A tryptophan on a β-strand marks this site on the bacterial Co2+/Mg2+ efflux protein ApaG, alongside a tyrosine, charged loop residues and a short helix.

The target sequence: MVRIQVFPEYIPEQSSPEVSRFSFTYRVIITNLGMAKVKLLSRHWLIINAEGDQERVDGPGVVGYTPELEAGESFEYSSHCPINTNWGTMEGSYTMMREDGSKFEANIERFYLVSDEVLA

The starting minibinder, 84 residues long: QVIFNSSSNPEVAIEALLLLIEALLEAAKEGKDPERAYRVLKIAEKMVKFERKRAKDDPEIRKELKKLLKELRKEFSKAIKDMQ

Predicted structure:
Amino acid sequence: MVRIQVFPEYIPEQSSPEVSRFSFTYRVIITNLGMAKVKLLSRHWLIINAEGDQERVDGPGVVGYTPELEAGESFEYSSHCPINTNWGTMEGSYTMMREDGSKFEANIERFYLVSDEVLA
Amino acid sequence: QVIFNSSSNPEVAIEALLLLIEALLEAAKEGKDPERAYRVLKIAEKMVKFERKRAKDDPEIRKELKKLLKELRKEFSKAIKDMQ
């Protein structure tokens, strides 16, 4: 079992609301709650803005790493997500590999990206 | 704001959405600006409608989200009164 925690944050200094640019960072903590080692192979994101427009981001690893996690180990990273509405969502998965080479998807529950501009 | 797991429990997703909406409304009310509170309530309504559309095959979840919409509409009435 892999636990995924995500902590998004709006970044006003990297945003330009007048041209519909809203930038977020998100910090991710990935914890192996299982008994056997796992390896993160790839990331799969679905980004949906407030109008329902979808963008997919798929790629190897996270921030240049394909971390291996022993039982109880965590890996933490941050990345960014620009969107063109003042709020939106992200969701997705990581493709993980077990010691025997079998793969499974570690689900990333939908989380909300909400800019300060919502309160303007 | 974001919670973990390799699989989703629908009741946990509704609770997370409720907490987000409560935080947005609290922030919107800090300036005692009822027009801002109204605008944030409109956004919250859109979030709930979005989640309800995603839950189209889950009658229990749709029912819970409809209850949340009703609660939001009570807050709309309150915000409209405060704008007068």
């Amino acid at each position: 079992m892999v636990r995924i925690q995500v902590f998004p944050e709006y970044i006003p200094e990297q945003s330009s609301p007048e041209v519909s640019r809203f930038s977020f960072t998100y910090r991710v903590i990935i914890t192996n709650l299982g008994m056997a080692k796992v390896k993160l192979l790839s990331r799969h994101w679905l980004i949906i803005n407030a109008e329902g427009d979808q963008e997919r981001v798929d790629g190897p690893g996270v921030v240049g790493y394909t971390p291996e996690l022993e039982a109880g180990e965590s890996f933490e990273y941050s990345s960014h997500c620009p969107i063109n509405t003042n709020w939106g969502t992200m969701e997705g998965s990581y493709t993980m590999m077990r010691e025997d080479g079998s793969k499974f998807e570690a689900n990333i529950e939908r989380f909300y990206l909400v800019s300060d501009e919502v309160l303007a | 704001q974001v919670i973990f797991n390799s699989s989703s429990n629908p009741e946990v997703a509704i609770e997370a959405l409720l907490l987000l909406i409560e935080a947005l409304l609290e922030a919107a009310k800090e300036g005692k600006d009822p027009e801002r509170a109204y605008r944030v309530l409109k956004i919250a309504e859109k979030m709930v409608k979005f989640e309800r559309k995603r839950a189209k095959d889950d009658p229990e979840i749709r029912k819970e989200l409809k209850k949340l919409l009703k609660e939001l509409r009570k807050e709309f009435s309150k915000a409209i009164k405060d704008m007068q």

All structures and outcomes here were computed, and none was tested experimentally. The binder initially laid its first two helices across the target's Trp87, Tyr112, Val114, Val118 and Leu119, with its N-terminal loop making further contacts. Each design added two mutations to the current lead.

The first design put leucine in place of the binder's Ser6, which grazed target Asn107, and methionine in place of Ala23, which had no stable contact. Predicted binding was essentially unchanged. Leu6 lay against target Arg110 and Tyr112 and formed a backbone hydrogen bond with the arginine, but neither mutation was kept.

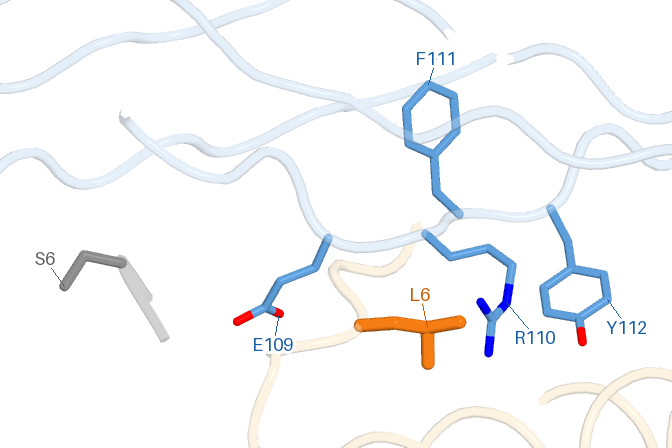
Leucine (orange) in place of Ser6 (gray), with target Glu109, Arg110, Phe111 and Tyr112 in blue. In every panel, a dashed line is a polar contact in that particular model; the text follows the consensus of the predictions, so the two can differ.

Next came aspartate in place of Phe4, which rested on target Ile4 and Gln5, and lysine in place of Arg36, which rested on target Leu119. This was a comparable predicted binder and was set aside. Both positions lost contact in whole or part, but the binder shifted to touch target Glu109 and Leu119 through other residues, perhaps compensating.

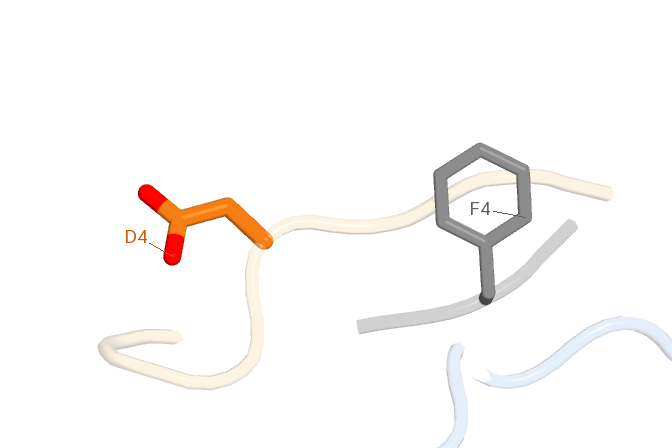
Aspartate in place of Phe4, with no target residue near enough to draw.

Lysine in place of Arg36 returned with threonine in place of Ile43, a second-helix residue against target Trp87 and Val118. Again predicted binding hardly moved, and the start remained the current lead. Thr43 kept both contacts and Lys36 hydrogen-bonded to the target's Leu119 backbone, while binder Lys46 lost some of its hold.

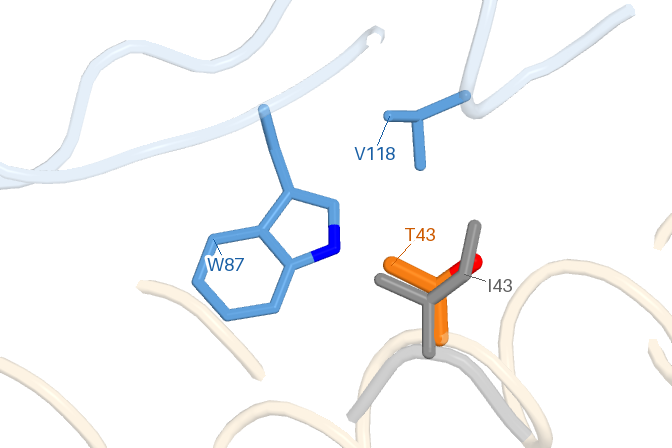
Threonine in place of Ile43, beside target Trp87 and Val118.

Arginine in place of Glu15 and leucine in place of Gly31 altered first-helix positions with no lasting target contact. The result was a far better predicted binder and became the current lead. Arg15 stayed off the interface and Leu31 only brushed target Leu119, but binder Val40, Met47 and Phe50 gained contacts with target Leu119, Val114 and Thr89, respectively. Replacing a flexible glycine may have steadied the helix, though neither mutation was tested alone.

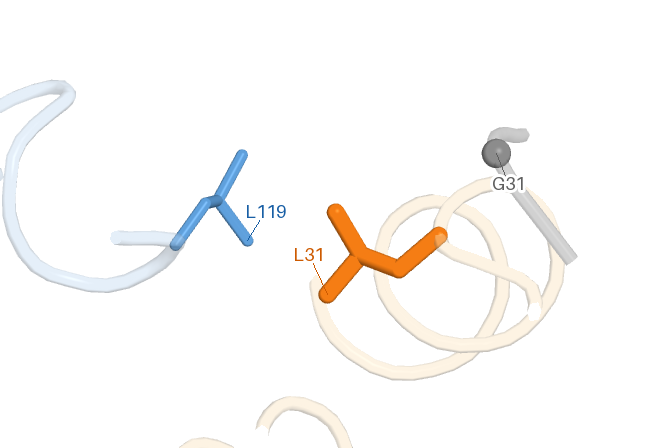
Leucine in place of Gly31, near target Leu119.

The binder's Glu51 formed a salt bridge with target Arg110 and a hydrogen bond with Tyr112, while its Arg54 paired with target Glu91 but sat close to the like-charged Arg110. Asparagine in place of Glu51, with tyrosine in place of Arg54, gave a far poorer predicted binder. No reliable pose emerged, plausibly because both salt bridges were gone.

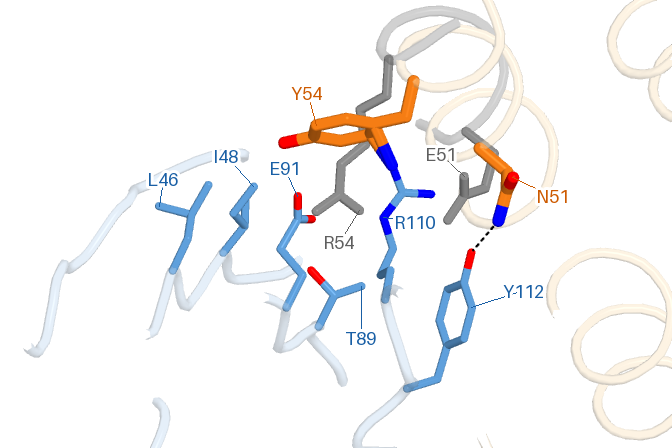
Asparagine in place of Glu51 and tyrosine in place of Arg54, near target Glu91, Arg110 and Tyr112.

Tyrosine in place of Arg54 was then paired with isoleucine in place of Val2, by now out of steady contact. This design was neither a better nor a poorer predicted binder, and was not kept. Tyr54 settled on target Ile48 in a shifted pose. Its tolerance here pointed to the loss of binder Glu51 as the previous design's problem.

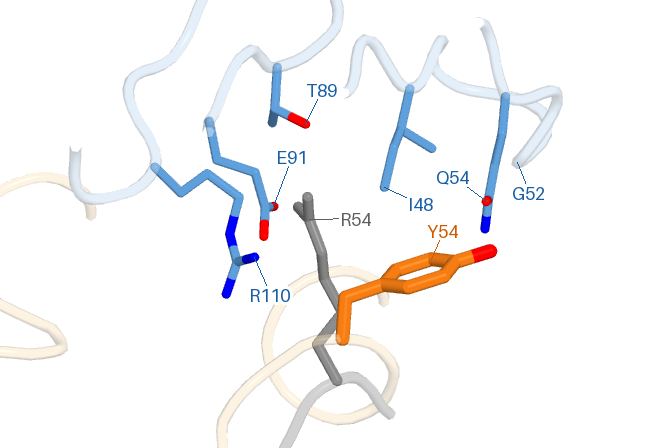
Tyrosine in place of Arg54, near target Ile48, Glu91 and Arg110.

The next design had tryptophan in place of Ile3, which lay against target Phe111 and Tyr112, and valine in place of Arg39, which hydrogen-bonded to the target's Ala120 backbone. It was a much poorer predicted binder. Trp3 moved to target Met1 and Arg3, and the valine side chain could not supply the hydrogen bond. Either loss could have mattered.

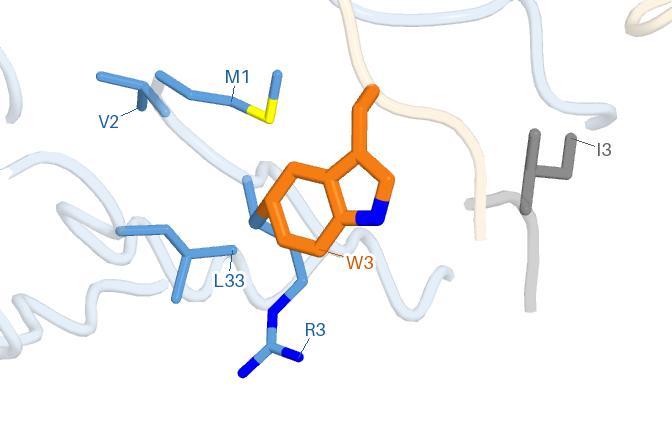
Tryptophan in place of Ile3, near target Met1, Val2, Arg3 and Leu33.

Lysine in place of Leu20, which touched target Tyr112 and Val114, came with tyrosine in place of Phe50, which covered target Ile48, Trp87 and Thr89. A poorer predicted binder resulted. Tyr50 kept its neighbours and hydrogen-bonded to Thr89, but Lys20 lost Tyr112 and the pose shifted. A charge on this hydrophobic patch seemed the likelier cost.

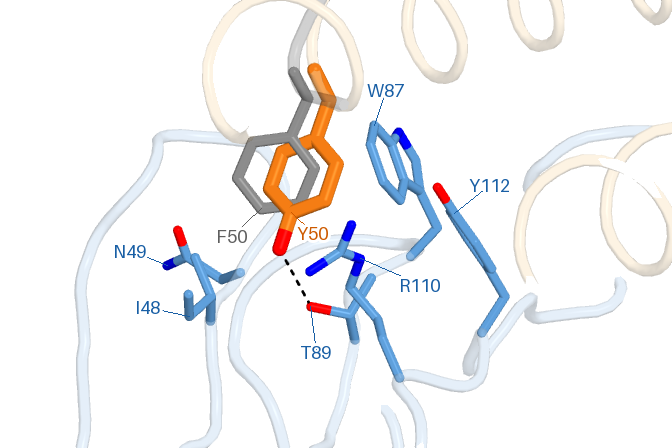
Tyrosine in place of Phe50, among target Ile48, Trp87, Thr89 and Arg110.

Phenylalanine in place of the binder's Glu51 and glutamine in place of Arg54 changed the partners of target Arg110 and Glu91. This was a far poorer predicted binder, without a dependable pose. An aromatic ring presumably could not stand in for the carboxylate.

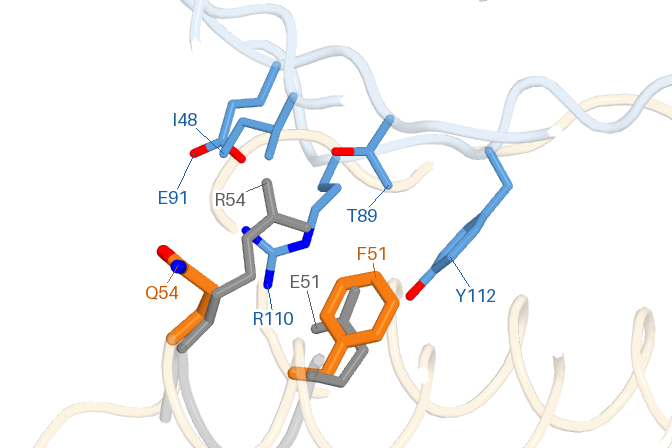
Phenylalanine in place of Glu51 and glutamine in place of Arg54, overlaid on the earlier pose near target Glu91, Arg110 and Tyr112.

Phenylalanine in place of Ile3, the contact for target Phe111 and Tyr112, was combined with isoleucine in place of Val40, which touched target Leu119. Together they made a poorer predicted binder. Ile40 still reached Leu119, whereas Phe3 found no stable contact, suggesting that the ring fitted badly. Binder Met47 also lost target Val114.

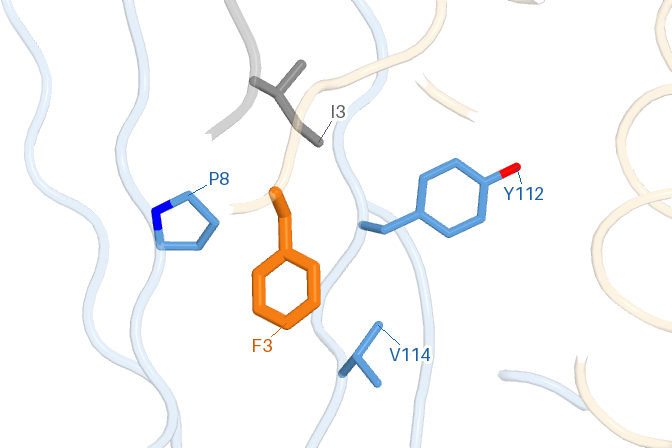
Phenylalanine in place of Ile3, with target Pro8, Tyr112 and Val114.

Valine in place of that same Ile3 followed, with leucine in place of Ser6, which now grazed target Ile4. The design was a much poorer predicted binder. Val3 lost its hold, Leu6 made only glancing contacts, and binder Ala27 left target Leu119, despite gains elsewhere. Since Leu6 had been tolerated earlier, suspicion fell on the shorter side chain at position 3.

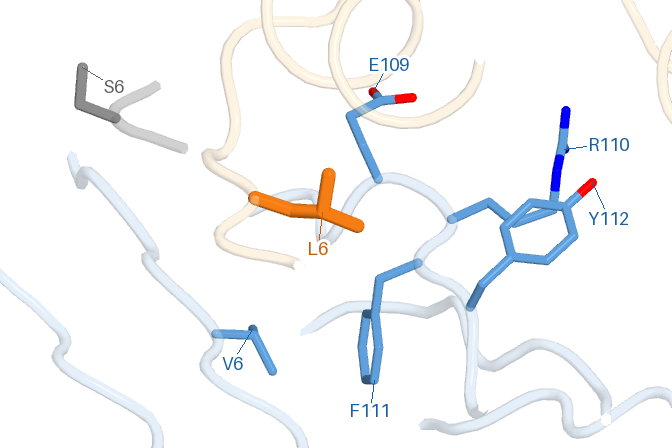
Leucine in place of Ser6, near target Val6, Glu109 and Phe111.

Leucine in place of Ser7, which brushed target Asn107 and Glu109, accompanied aspartate in place of binder Glu51, the partner of target Arg110 and Tyr112. This too was a far poorer predicted binder and could not be placed with confidence. Aspartate kept the charge, so glutamate's longer reach probably mattered, although Leu7 may have contributed.

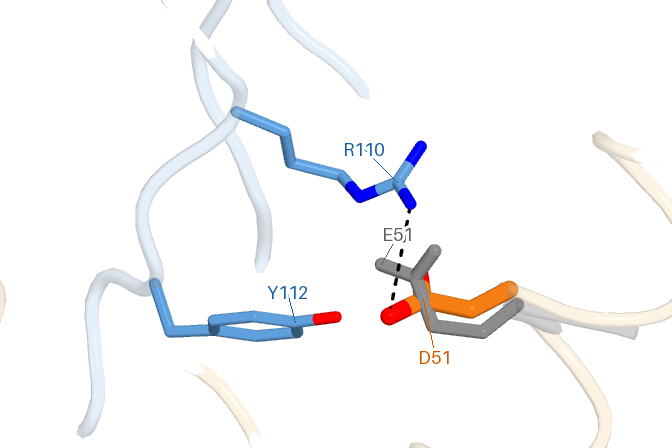
Aspartate in place of Glu51, with target Arg110 and Tyr112.

Threonine in place of Ile43, now touching only target Val118, was retried with alanine in place of Lys46. That lysine lay on target Trp87, hydrogen-bonded to the Ala50 backbone and paired with the target's own Glu51. The design was a better predicted binder and became the current lead. Thr43 held Val118, while Ala46 scarcely reached Trp87. Lost contacts did not explain the gain, though smaller side chains may have allowed the accompanying shift in pose.

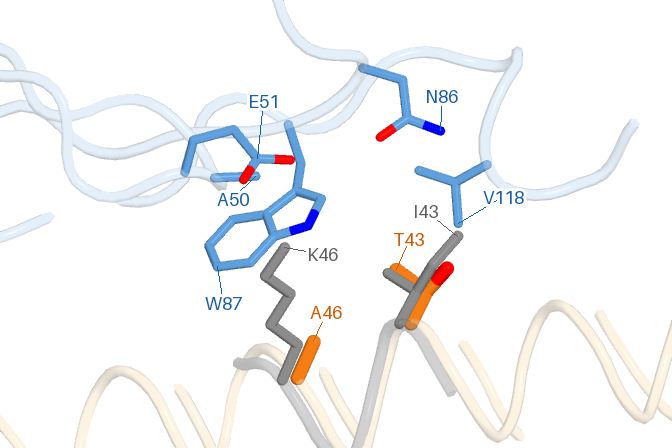
Threonine in place of Ile43 and alanine in place of Lys46, near target Ala50, Glu51, Trp87 and Val118.

Glycine in place of Ala16, which grazed target Arg110, and glutamate in place of Gln84, which was off the interface, gave an equivalent predicted binder. Neither new residue held a contact, and neither was carried forward.

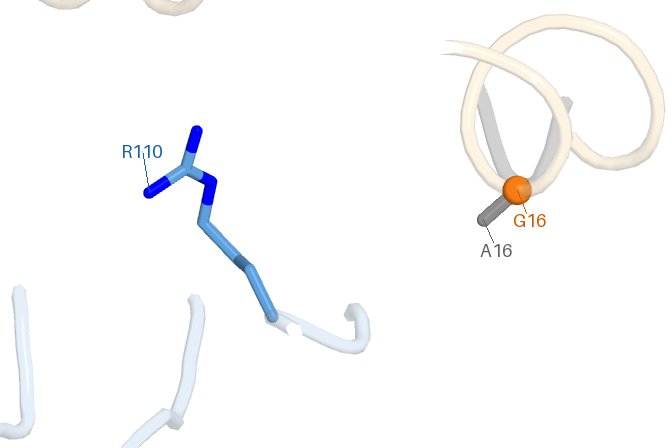
Glycine in place of Ala16, near target Arg110.

Methionine in place of Arg54, still near target Glu91 and Arg110, came with alanine in place of Asp82, a noncontacting third-helix residue. The pair produced a poorer predicted binder. Met54 lay against Arg110, but the shifted binder lost the packing of Ala27 on target Leu119 and of its Glu51 on target Tyr112, which may have been the cost.

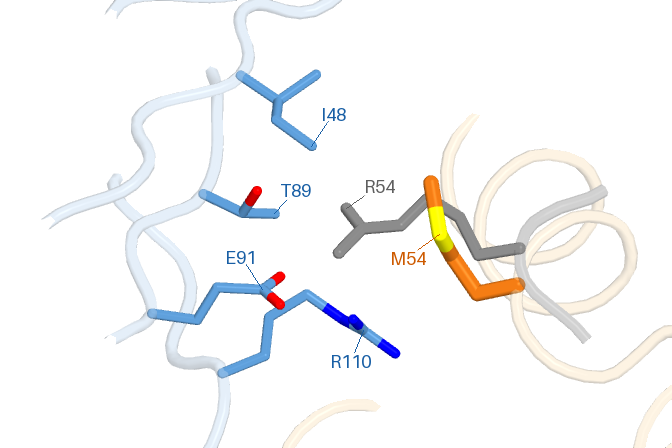
Methionine in place of Arg54, among target Ile48, Thr89, Glu91 and Arg110.

Methionine in place of Arg54 was also combined with histidine in place of Lys49, which had no stable contact. This better predicted binder became the current lead. His49 stayed clear, but Met54 reached target Ile48 and Arg110, while binder Met47 gained target Tyr112 and Phe50 gained Arg110. Relief of charge repulsion could not be the whole explanation, since the previous design shared it. The partner mutations apparently influenced the pose indirectly.

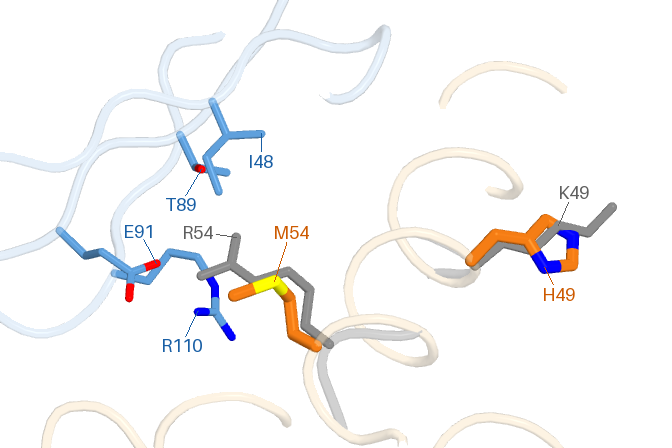
Methionine in place of Arg54 and histidine in place of Lys49, with target Ile48, Thr89, Glu91 and Arg110.

Alanine in place of Val12, which touched target Glu109, was paired with glycine in place of binder Glu51, still bonded to target Arg110 and Tyr112. It was a far poorer predicted binder. No trustworthy pose remained, as with every design that replaced this glutamate.

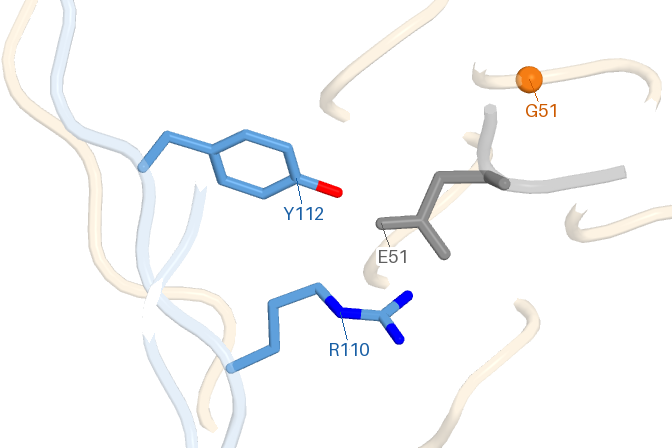
Glycine in place of Glu51, with target Arg110 and Tyr112.

The best design therefore carried Arg15, Leu31, Thr43, Ala46, His49 and Met54. It was a far better predicted binder than the start, with a confidently modelled interface.

Its sequence: QVIFNSSSNPEVAIRALLLLIEALLEAAKELKDPERAYRVLKTAEAMVHFERKMAKDDPEIRKELKKLLKELRKEFSKAIKDMQ

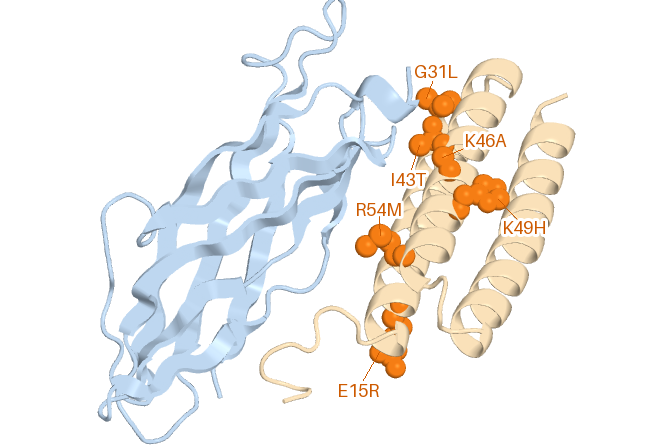
The final complex, with the target pale blue, the binder pale orange and the mutated side chains as orange spheres.

Above all, the predictions favored glutamate at binder position 51, reaching target Arg110 and Tyr112. Around it they favored hydrophobic side chains: Leu20 and Met47 on target Tyr112 and Val114, and Phe50 across target Ile48, Trp87 and Thr89. Position 54 could take arginine, tyrosine or methionine, depending on context. Binder Ala27, Val40 and Thr43 covered the target's Val118 and Leu119, with binder Arg36 and Arg39 donating hydrogen bonds to the nearby backbone. Arg15 with Leu31 helped despite little direct contact, and the salt bridge from binder Lys46 was dispensable.

The predictions argued against shortening or neutralizing the binder's Glu51 and, less conclusively, against a charge at position 20 or replacing Ile3, although that isoleucine was not among the final contacts. Because mutations came in pairs, these preferences remained inferences.